Side-chain changes in a minibinder against a DUF4031 protein

The target is a DUF4031 domain-containing protein from Nocardioidaceae.

Target sequence: MIYIDDMQRPAQVGPVEGVWSHLLSDLPGEAGTAELLAFAERLGIDARWIQNAGTATEHFDVREPTRQRALALGATPVRYGREVAAITMAKRSALP

Starting binder sequence: MLSEEEIERFGEALEADDPQSEALARRLLREFGSEARAAIRFFYEFSPDPAAKERLRRRFLGQ

This is the structural model for those sequences.
Amino acid sequence: MIYIDDMQRPAQVGPVEGVWSHLLSDLPGEAGTAELLAFAERLGIDARWIQNAGTATEHFDVREPTRQRALALGATPVRYGREVAAITMAKRSALP
Amino acid sequence: MLSEEEIERFGEALEADDPQSEALARRLLREFGSEARAAIRFFYEFSPDPAAKERLRRRFLGQ
Repeated sequence: MIYIDDMQRPAQVGPVEGVWSHLLSDLPGEAGTAELLAFAERLGIDARWIQNAGTATEHFDVREPTRQRALALGATPVRYGREVAAITMAKRSALP
Repeated sequence: MLSEEEIERFGEALEADDPQSEALARRLLREFGSEARAAIRFFYEFSPDPAAKERLRRRFLGQ
């Protein structure tokens, strides 16, 4: 399942200033990476921007307009902090 | 145990680059030990700001 959180924090990421949140999968391992990359491609996000690839905290940083498109494409809203931490803990426990 | 509100304020303090925010972060580390360190690692891993990530690594994560 693809989640989109609500961190919505102002930050400069490289040359791009924006209000940022996170796009992540709840699936562990390569299945989660594939699901996340496929969803990011639908959003027009270059795969090279993936963060922490291959780990339980694998995600994309997304600006607010992209967050809104992710919701429109069916990403499940989740709260930044404890809820995202719970997802990452479950993913970590499922890795061999 | 850190409350959800304390965790949120901690995350905001960790992203800021000012002496008051750093002092708050260090106080929470003294008071909550491993729980505060785990929270710092979470915020480090999800921070989109490279400068903030490097500050967190240097100041709080040891390497």

All structures and binding outcomes described here are computed predictions, and none comes from a measurement.

Trial 1. The binder's glutamate 4 is changed to aspartate and its isoleucine 7 to phenylalanine. Both sit in helix 1, where Glu4 lies against target Arg82 in a salt bridge and Ile7 makes no lasting contact. According to the model, the pair likely enhances binding, and the variant becomes the parent, the design on which further changes are made. Asp4 keeps the salt bridge, Phe7 rests on target Gly81 and Arg82, and binder Leu2 and Ser3 gain backbone hydrogen bonds to Arg82. The larger ring may help seat this end of the binder, although neither change is tested alone.

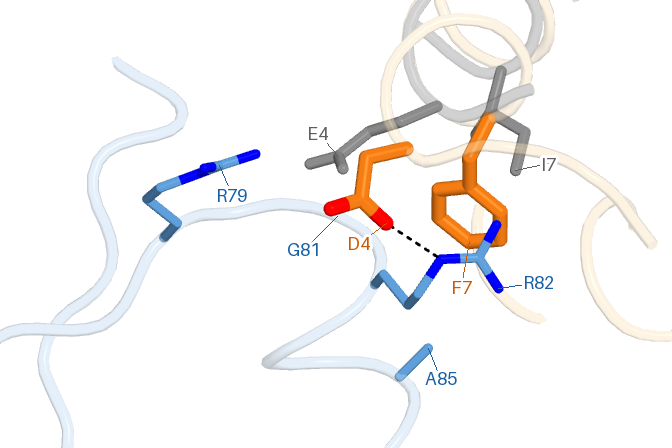
Isoleucine 7 to phenylalanine and glutamate 4 to aspartate, with old side chains gray, new ones orange, and target Arg79, Gly81, Arg82 and Ala85 blue. Only one of the repeated predictions is pictured each time, with dashes for its possible hydrogen bonds; the text follows the consensus of the predictions, so the two can differ.

Trial 2. Glutamate 8, a helix 1 residue paired with target Arg79, is changed to aspartate. The variant is predicted to perform better than the parent and replaces it. Asp8 forms the same salt bridge, so the contacts do not explain the gain, though a shorter acid may lose less freedom on binding.

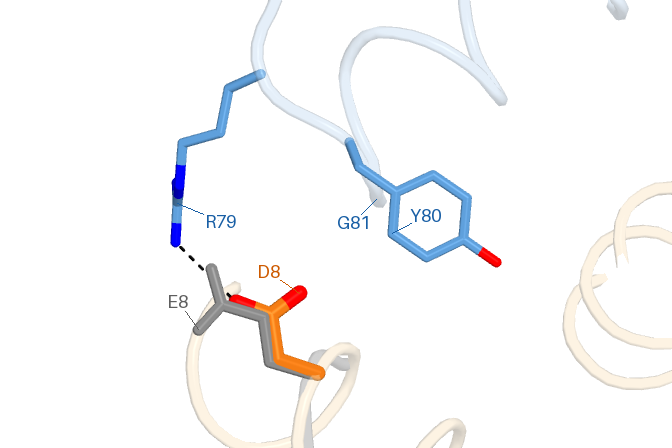
Glutamate 8 to aspartate, with target Arg79, Tyr80 and Gly81.

Trial 3. Phenylalanine 46 in helix 3 is changed to lysine. Its ring lies among target His22, Thr57, His59, Val84 and Thr88, and the residue makes a backbone hydrogen bond to His22. With this change the modelled interaction is severely undermined, and the parent stays. The binder can no longer be placed reliably on the target, plausibly because a flexible, charged chain is a poor substitute for a ring in a partly nonpolar pocket.

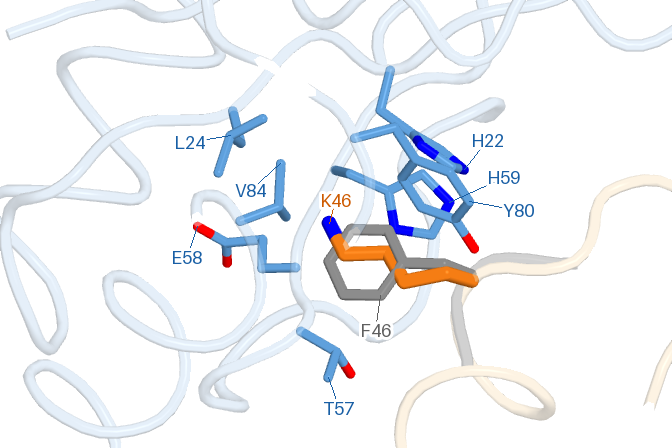
Phenylalanine 46 to lysine, with target His22, Leu24, Thr57, Glu58, His59, Tyr80 and Val84.

Trial 4. Glutamate 15 in helix 1, which lies along target Arg9 and pairs with its charge, is changed to isoleucine. Predicted affinity stands below that of the parent, and the change is dropped. Ile15 still touches Arg9 but cannot form a salt bridge, and the bridge from binder Asp8 to target Arg79 also disappears. Leaving these arginines without acidic partners probably accounts for the loss.

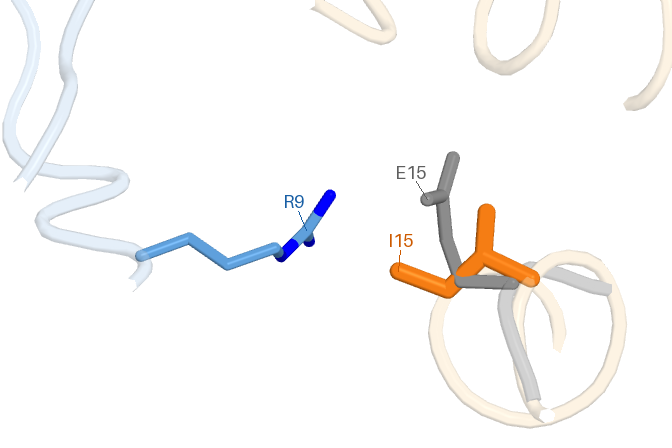
Glutamate 15 to isoleucine, with target Arg9.

Trial 5. Glutamate 15, the partner of target Arg9, is changed to aspartate, and phenylalanine 43, which meets target Tyr80 from helix 3, to asparagine. When both enter the binder, computed affinity falls steeply, so neither is kept. Asp15 preserves the salt bridge, and Asn43 hydrogen-bonds to Tyr80. Binder Gly11 gains a backbone hydrogen bond to Arg9 and binder Phe46 reaches Tyr80, but binder Ser3 and Phe7 lose hold of target Arg82. The new polar contacts may be poor compensation for the missing ring, although the two changes cannot be separated.

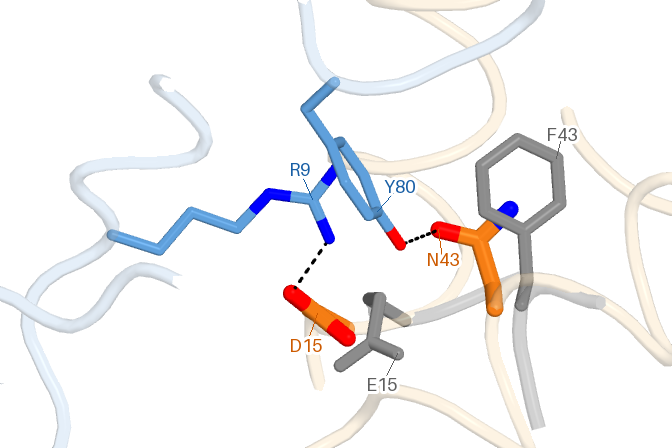
Glutamate 15 to aspartate and phenylalanine 43 to asparagine, with target Arg9 and Tyr80.

Trial 6. Phenylalanine 43, resting on target Tyr80, is changed to valine, and aspartate 49, a loop residue that grazes target Ala11 and Gln12, also to valine. The model indicates that this likely diminishes binding greatly, and the parent is retained. Val43 hardly reaches Tyr80, while Val49 stays as peripheral as the aspartate. Binder Ser3 and Asp8 lose their bonds to target Arg82 and Arg79, respectively. Together with trial 5, this suggests that position 43 needs a large ring.

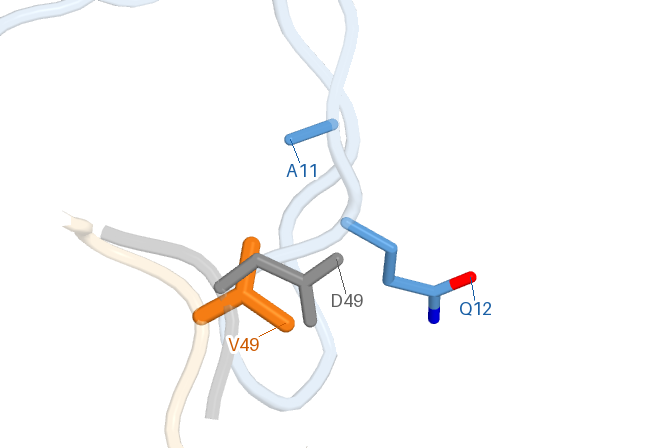
Aspartate 49 to valine, with target Ala11 and Gln12.

Trial 7. Leucine 2 is changed to methionine and serine 47 to glutamate, both in loops. Leu2 has a backbone hydrogen bond to target Arg82, whereas Ser47 has no persistent partner. In the prediction this variant outperforms the parent, and both changes are carried forward. Met2 keeps the backbone bond, and Glu47 forms a salt bridge with target Arg9 as binder Glu15 gives up its own. The loop may offer a better approach to Arg9, but the methionine could also contribute.

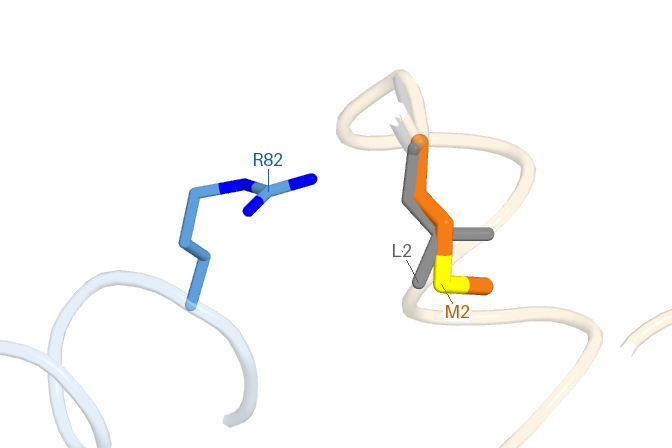
Leucine 2 to methionine, with target Arg82.

Trial 8. Aspartate 4, salt-bridged to target Arg82, is changed to methionine. The predicted interaction is badly weakened as a result, and Asp4 stays. Met4 lies against Arg82 without balancing its charge, and that arginine also loses its hydrogen bond with binder Ser3 and its salt bridge with binder Glu35. Binder Phe7 gains target Ala85 and binder Glu15 pairs again with target Arg9, evidently without making up the difference. The acid appears to organize the polar network around Arg82.

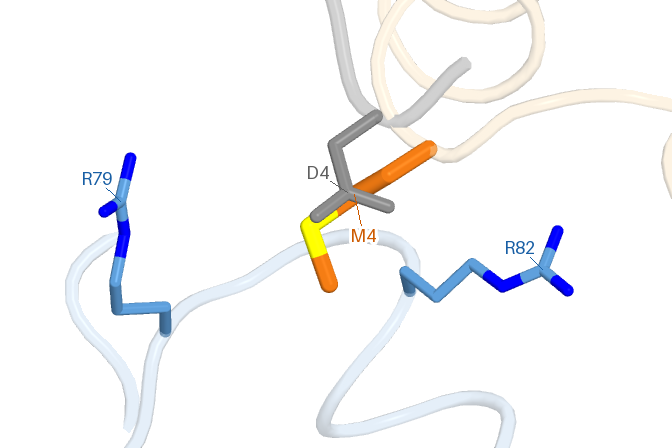
Aspartate 4 to methionine, with target Arg79 and Arg82.

Trial 9. Phenylalanine 42 in helix 3, which covers target Tyr80, Gly81, Val84 and Ala85, is changed to tyrosine. Expected affinity stands far below that of the parent, which is kept. Tyr42 retains those neighbors and adds a hydrogen bond to the Gly81 backbone, so the contacts alone do not explain the loss. Burying a hydroxyl in this snug, largely nonpolar site may cost more than the bond returns.

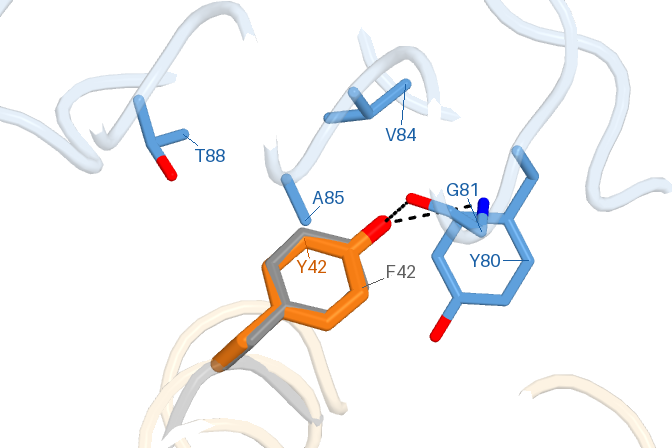
Phenylalanine 42 to tyrosine, with target Tyr80, Gly81, Val84, Ala85 and Thr88.

Trial 10. In helix 3, glutamate 45 is changed to aspartate and phenylalanine 46 to tryptophan. Glu45 has a backbone hydrogen bond to target Asn52, a hydrogen bond to target Thr57 and a salt bridge with target Arg92, while Phe46 fills the pocket beside target His22. With both changes in the binder, modelled affinity falls, and the pair is discarded. Asp45 still touches Thr57 but loses that hydrogen bond and the salt bridge. Trp46 gains target Leu24 and loses target Thr88, suggesting that the larger ring sits differently. Either change could be responsible.

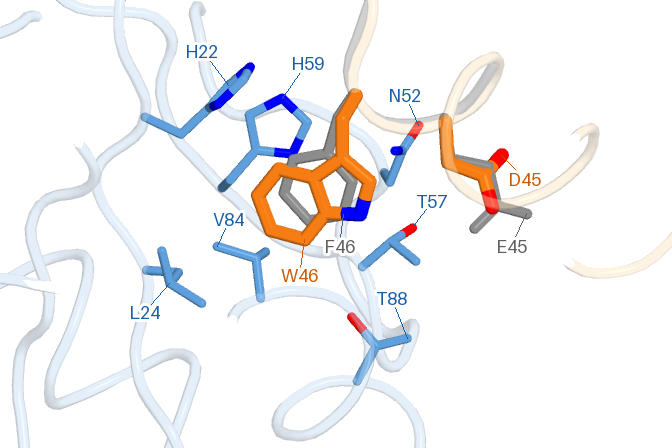
Phenylalanine 46 to tryptophan and glutamate 45 to aspartate, with target His22, Leu24, Asn52, Thr57, His59, Val84 and Thr88.

Trial 11. Methionine 2, with its backbone hydrogen bond to target Arg82, is changed to proline, and phenylalanine 7, lying on target Gly81 and Arg82, back to isoleucine. By the model's account, binding is likely much diminished, and the parent remains. Neither new residue holds a stable contact, and binder Ser3 and Glu35 release Arg82, although binder Asp4 now leans on it and binder Glu15 regains its bridge to target Arg9. Proline restricts the backbone and lacks an amide hydrogen, and isoleucine has less reach than phenylalanine, so both may loosen this end.

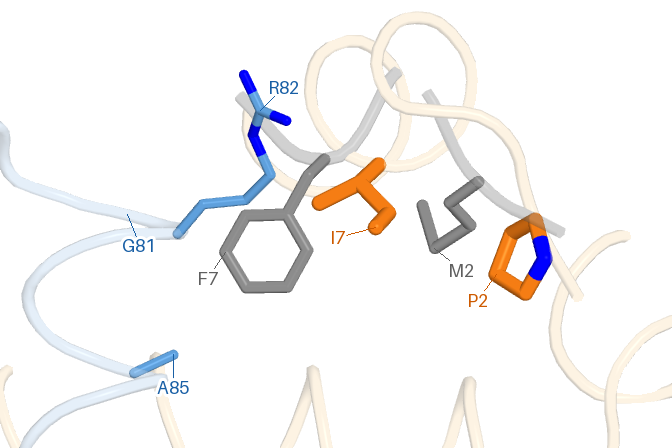
Phenylalanine 7 to isoleucine and methionine 2 to proline, with target Gly81, Arg82 and Ala85.

Trial 12. Glutamate 15, which now touches target Arg9 without a salt bridge, is changed to serine, and phenylalanine 43, against target Tyr80, to tyrosine. The variant is computed to perform better than the parent and succeeds it. Ser15 only brushes Arg9, and Tyr43 maintains the packing with Tyr80. No new contact explains the gain or assigns it to either change, but the acid at position 15 is probably dispensable once binder Glu47 serves Arg9.

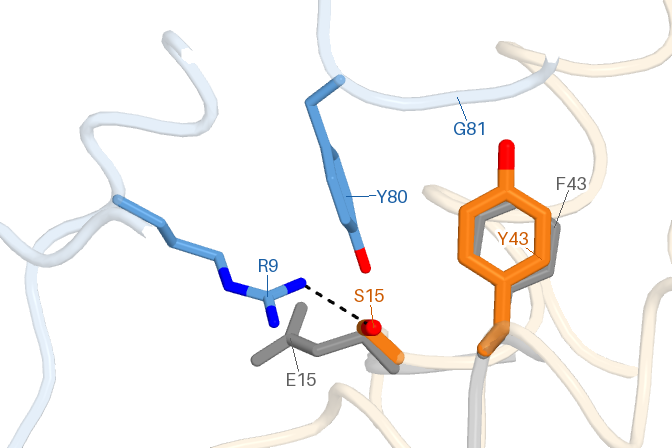
Phenylalanine 43 to tyrosine and glutamate 15 to serine, with target Arg9, Tyr80 and Gly81.

Trial 13. Glutamate 5 in helix 1 and glutamate 31 in helix 2, neither in regular contact with the target, are each changed to arginine. The modelled interaction is essentially undisturbed, and the parent is kept. The arginines also stay clear of the target, which presumably explains why reversing these charges matters so little.

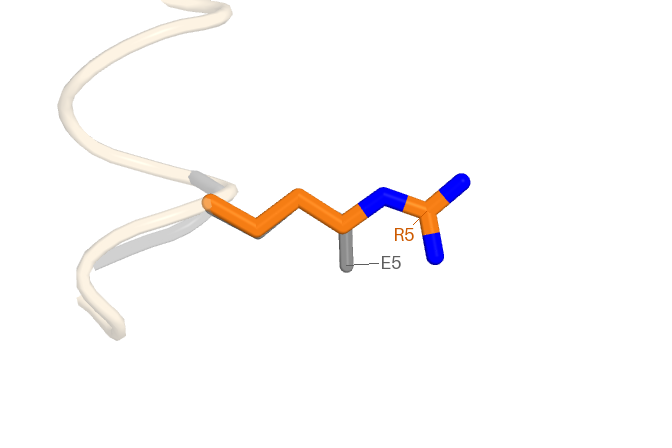
Glutamate 5 to arginine, with no target residue near enough to be drawn.

Trial 14. Phenylalanine 7, on target Gly81 and Arg82, is changed to glutamate, and proline 48, a loop residue nestled against target Met7, Val13 and Asp61, to phenylalanine. Predicted affinity lies far below that of the parent, and both changes are dropped. The model finds no dependable binding arrangement, so there are no new contacts to interpret. Lost packing at position 7 and excess bulk at position 48 are both plausible causes.

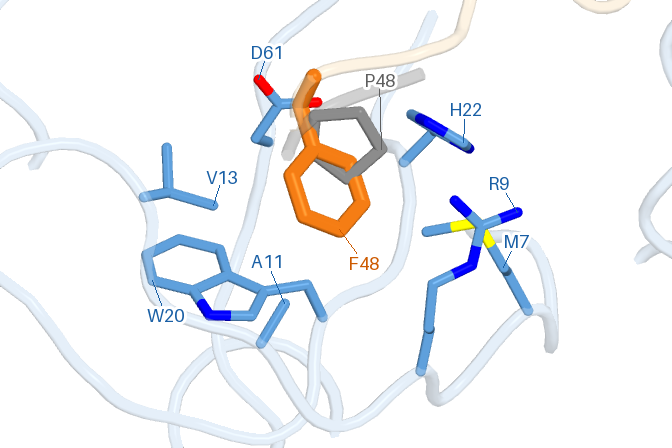
Proline 48 to phenylalanine, with target Met7, Arg9, Ala11, Val13, Trp20, His22 and Asp61.

Trial 15. Glutamate 45, hydrogen-bonded to target Asn52 and Thr57, is changed to arginine, and proline 48, against target Met7, Val13 and Asp61, to tyrosine. Once these are introduced, expected affinity falls sharply, and the parent stands. Arg45 preserves the hydrogen bonds and leans on Asn52, while Tyr48 trades Asp61 for target Arg9 and Ala11. Binder Phe46 loses its backbone bond to target His22, and binder Glu47 its bridge to Arg9. A bulky ring replacing the rigid proline may displace the loop, though the charge reversal could also matter.

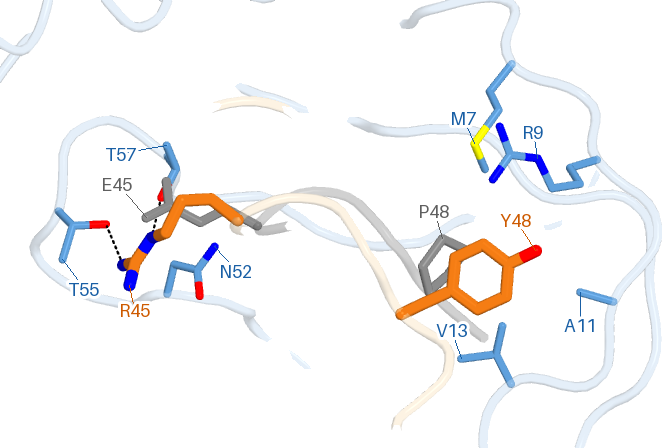
Proline 48 to tyrosine and glutamate 45 to arginine, with target Met7, Arg9, Ala11, Val13, Asn52, Thr55 and Thr57.

Trial 16. Glutamate 45, bonded to target Asn52 and Thr57, is changed to aspartate alone. The model suggests that this likely has no appreciable effect on binding, and Glu45 is retained. Asp45 reproduces the same contacts, so either length seems to serve. This points to tryptophan as the liability in trial 10, though only tentatively, because that earlier parent also had a bridge to target Arg92 to lose.

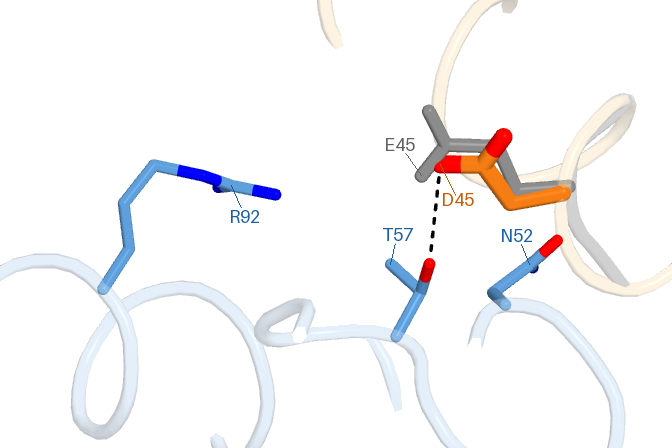
Glutamate 45 to aspartate, with target Asn52, Thr57 and Arg92.

Trial 17. Aspartate 4, paired with target Arg82, is changed back to glutamate, and phenylalanine 46, among target His22, Thr57, His59, Val84 and Thr88, to alanine. The variant is predicted to perform far worse than the parent and is set aside. Ala46 keeps only the backbone bond to His22, and Glu4 turns to target Arg79, near the like charge of target Glu83. Binder Ser3 releases Arg82, while binder Phe42 and Glu45 gain target Thr88 and Arg92, respectively. The vacated pocket is a likely cause, consistent with trial 3, but the redirected acid may share the blame.

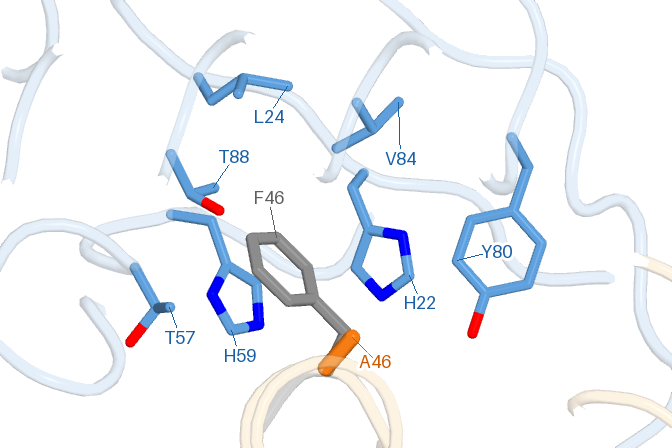
Phenylalanine 46 to alanine, with target His22, Leu24, Thr57, His59, Tyr80, Val84 and Thr88.

The best design overall comes from trial 12 and differs from the start in carrying Met2, Asp4, Phe7, Asp8, Ser15, Tyr43 and Glu47. Its interface is modelled with confidence, and it is predicted to bind far better than the starting binder.

Final binder sequence: MMSDEEFDRFGEALSADDPQSEALARRLLREFGSEARAAIRFYYEFEPDPAAKERLRRRFLGQ

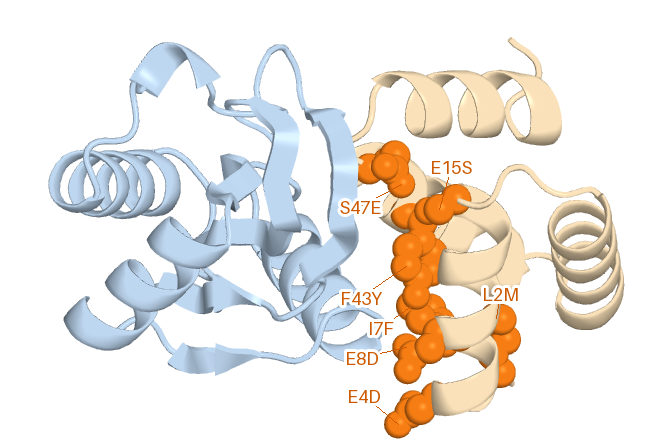
The final complex, with the target pale blue, the binder pale orange and side chains that differ from the start shown as orange spheres.

The predictions favor a binder that presents aromatic rings from helix 3. Phe46 fills the target pocket formed by His22, Thr57, His59, Val84 and Thr88, Phe42 covers the target's Tyr80, Gly81, Val84 and Ala85, and tyrosine or phenylalanine at position 43 meets Tyr80. Beside them, either acid at position 45 bonds to target Asn52 and Thr57, and a compact proline at 48 fits against target Met7, Val13 and Asp61.

They also favor acidic partners for the target's arginines: binder Asp4 and Glu35 for Arg82, Asp8 for Arg79, and Glu47 for Arg9. The binder's Phe7 and the backbone hydrogen bonds at positions 2 and 3 complete the hold on Arg82. The clearest things to avoid are lysine at 46, tyrosine at 42, and a nonpolar residue at 4, or at 15 while that position supplies the bridge to Arg9. Alanine or tryptophan at 46, small residues at 43, large rings at 48, proline at 2 and loss of the ring at 7 are also disfavored, although each is seen only alongside another change.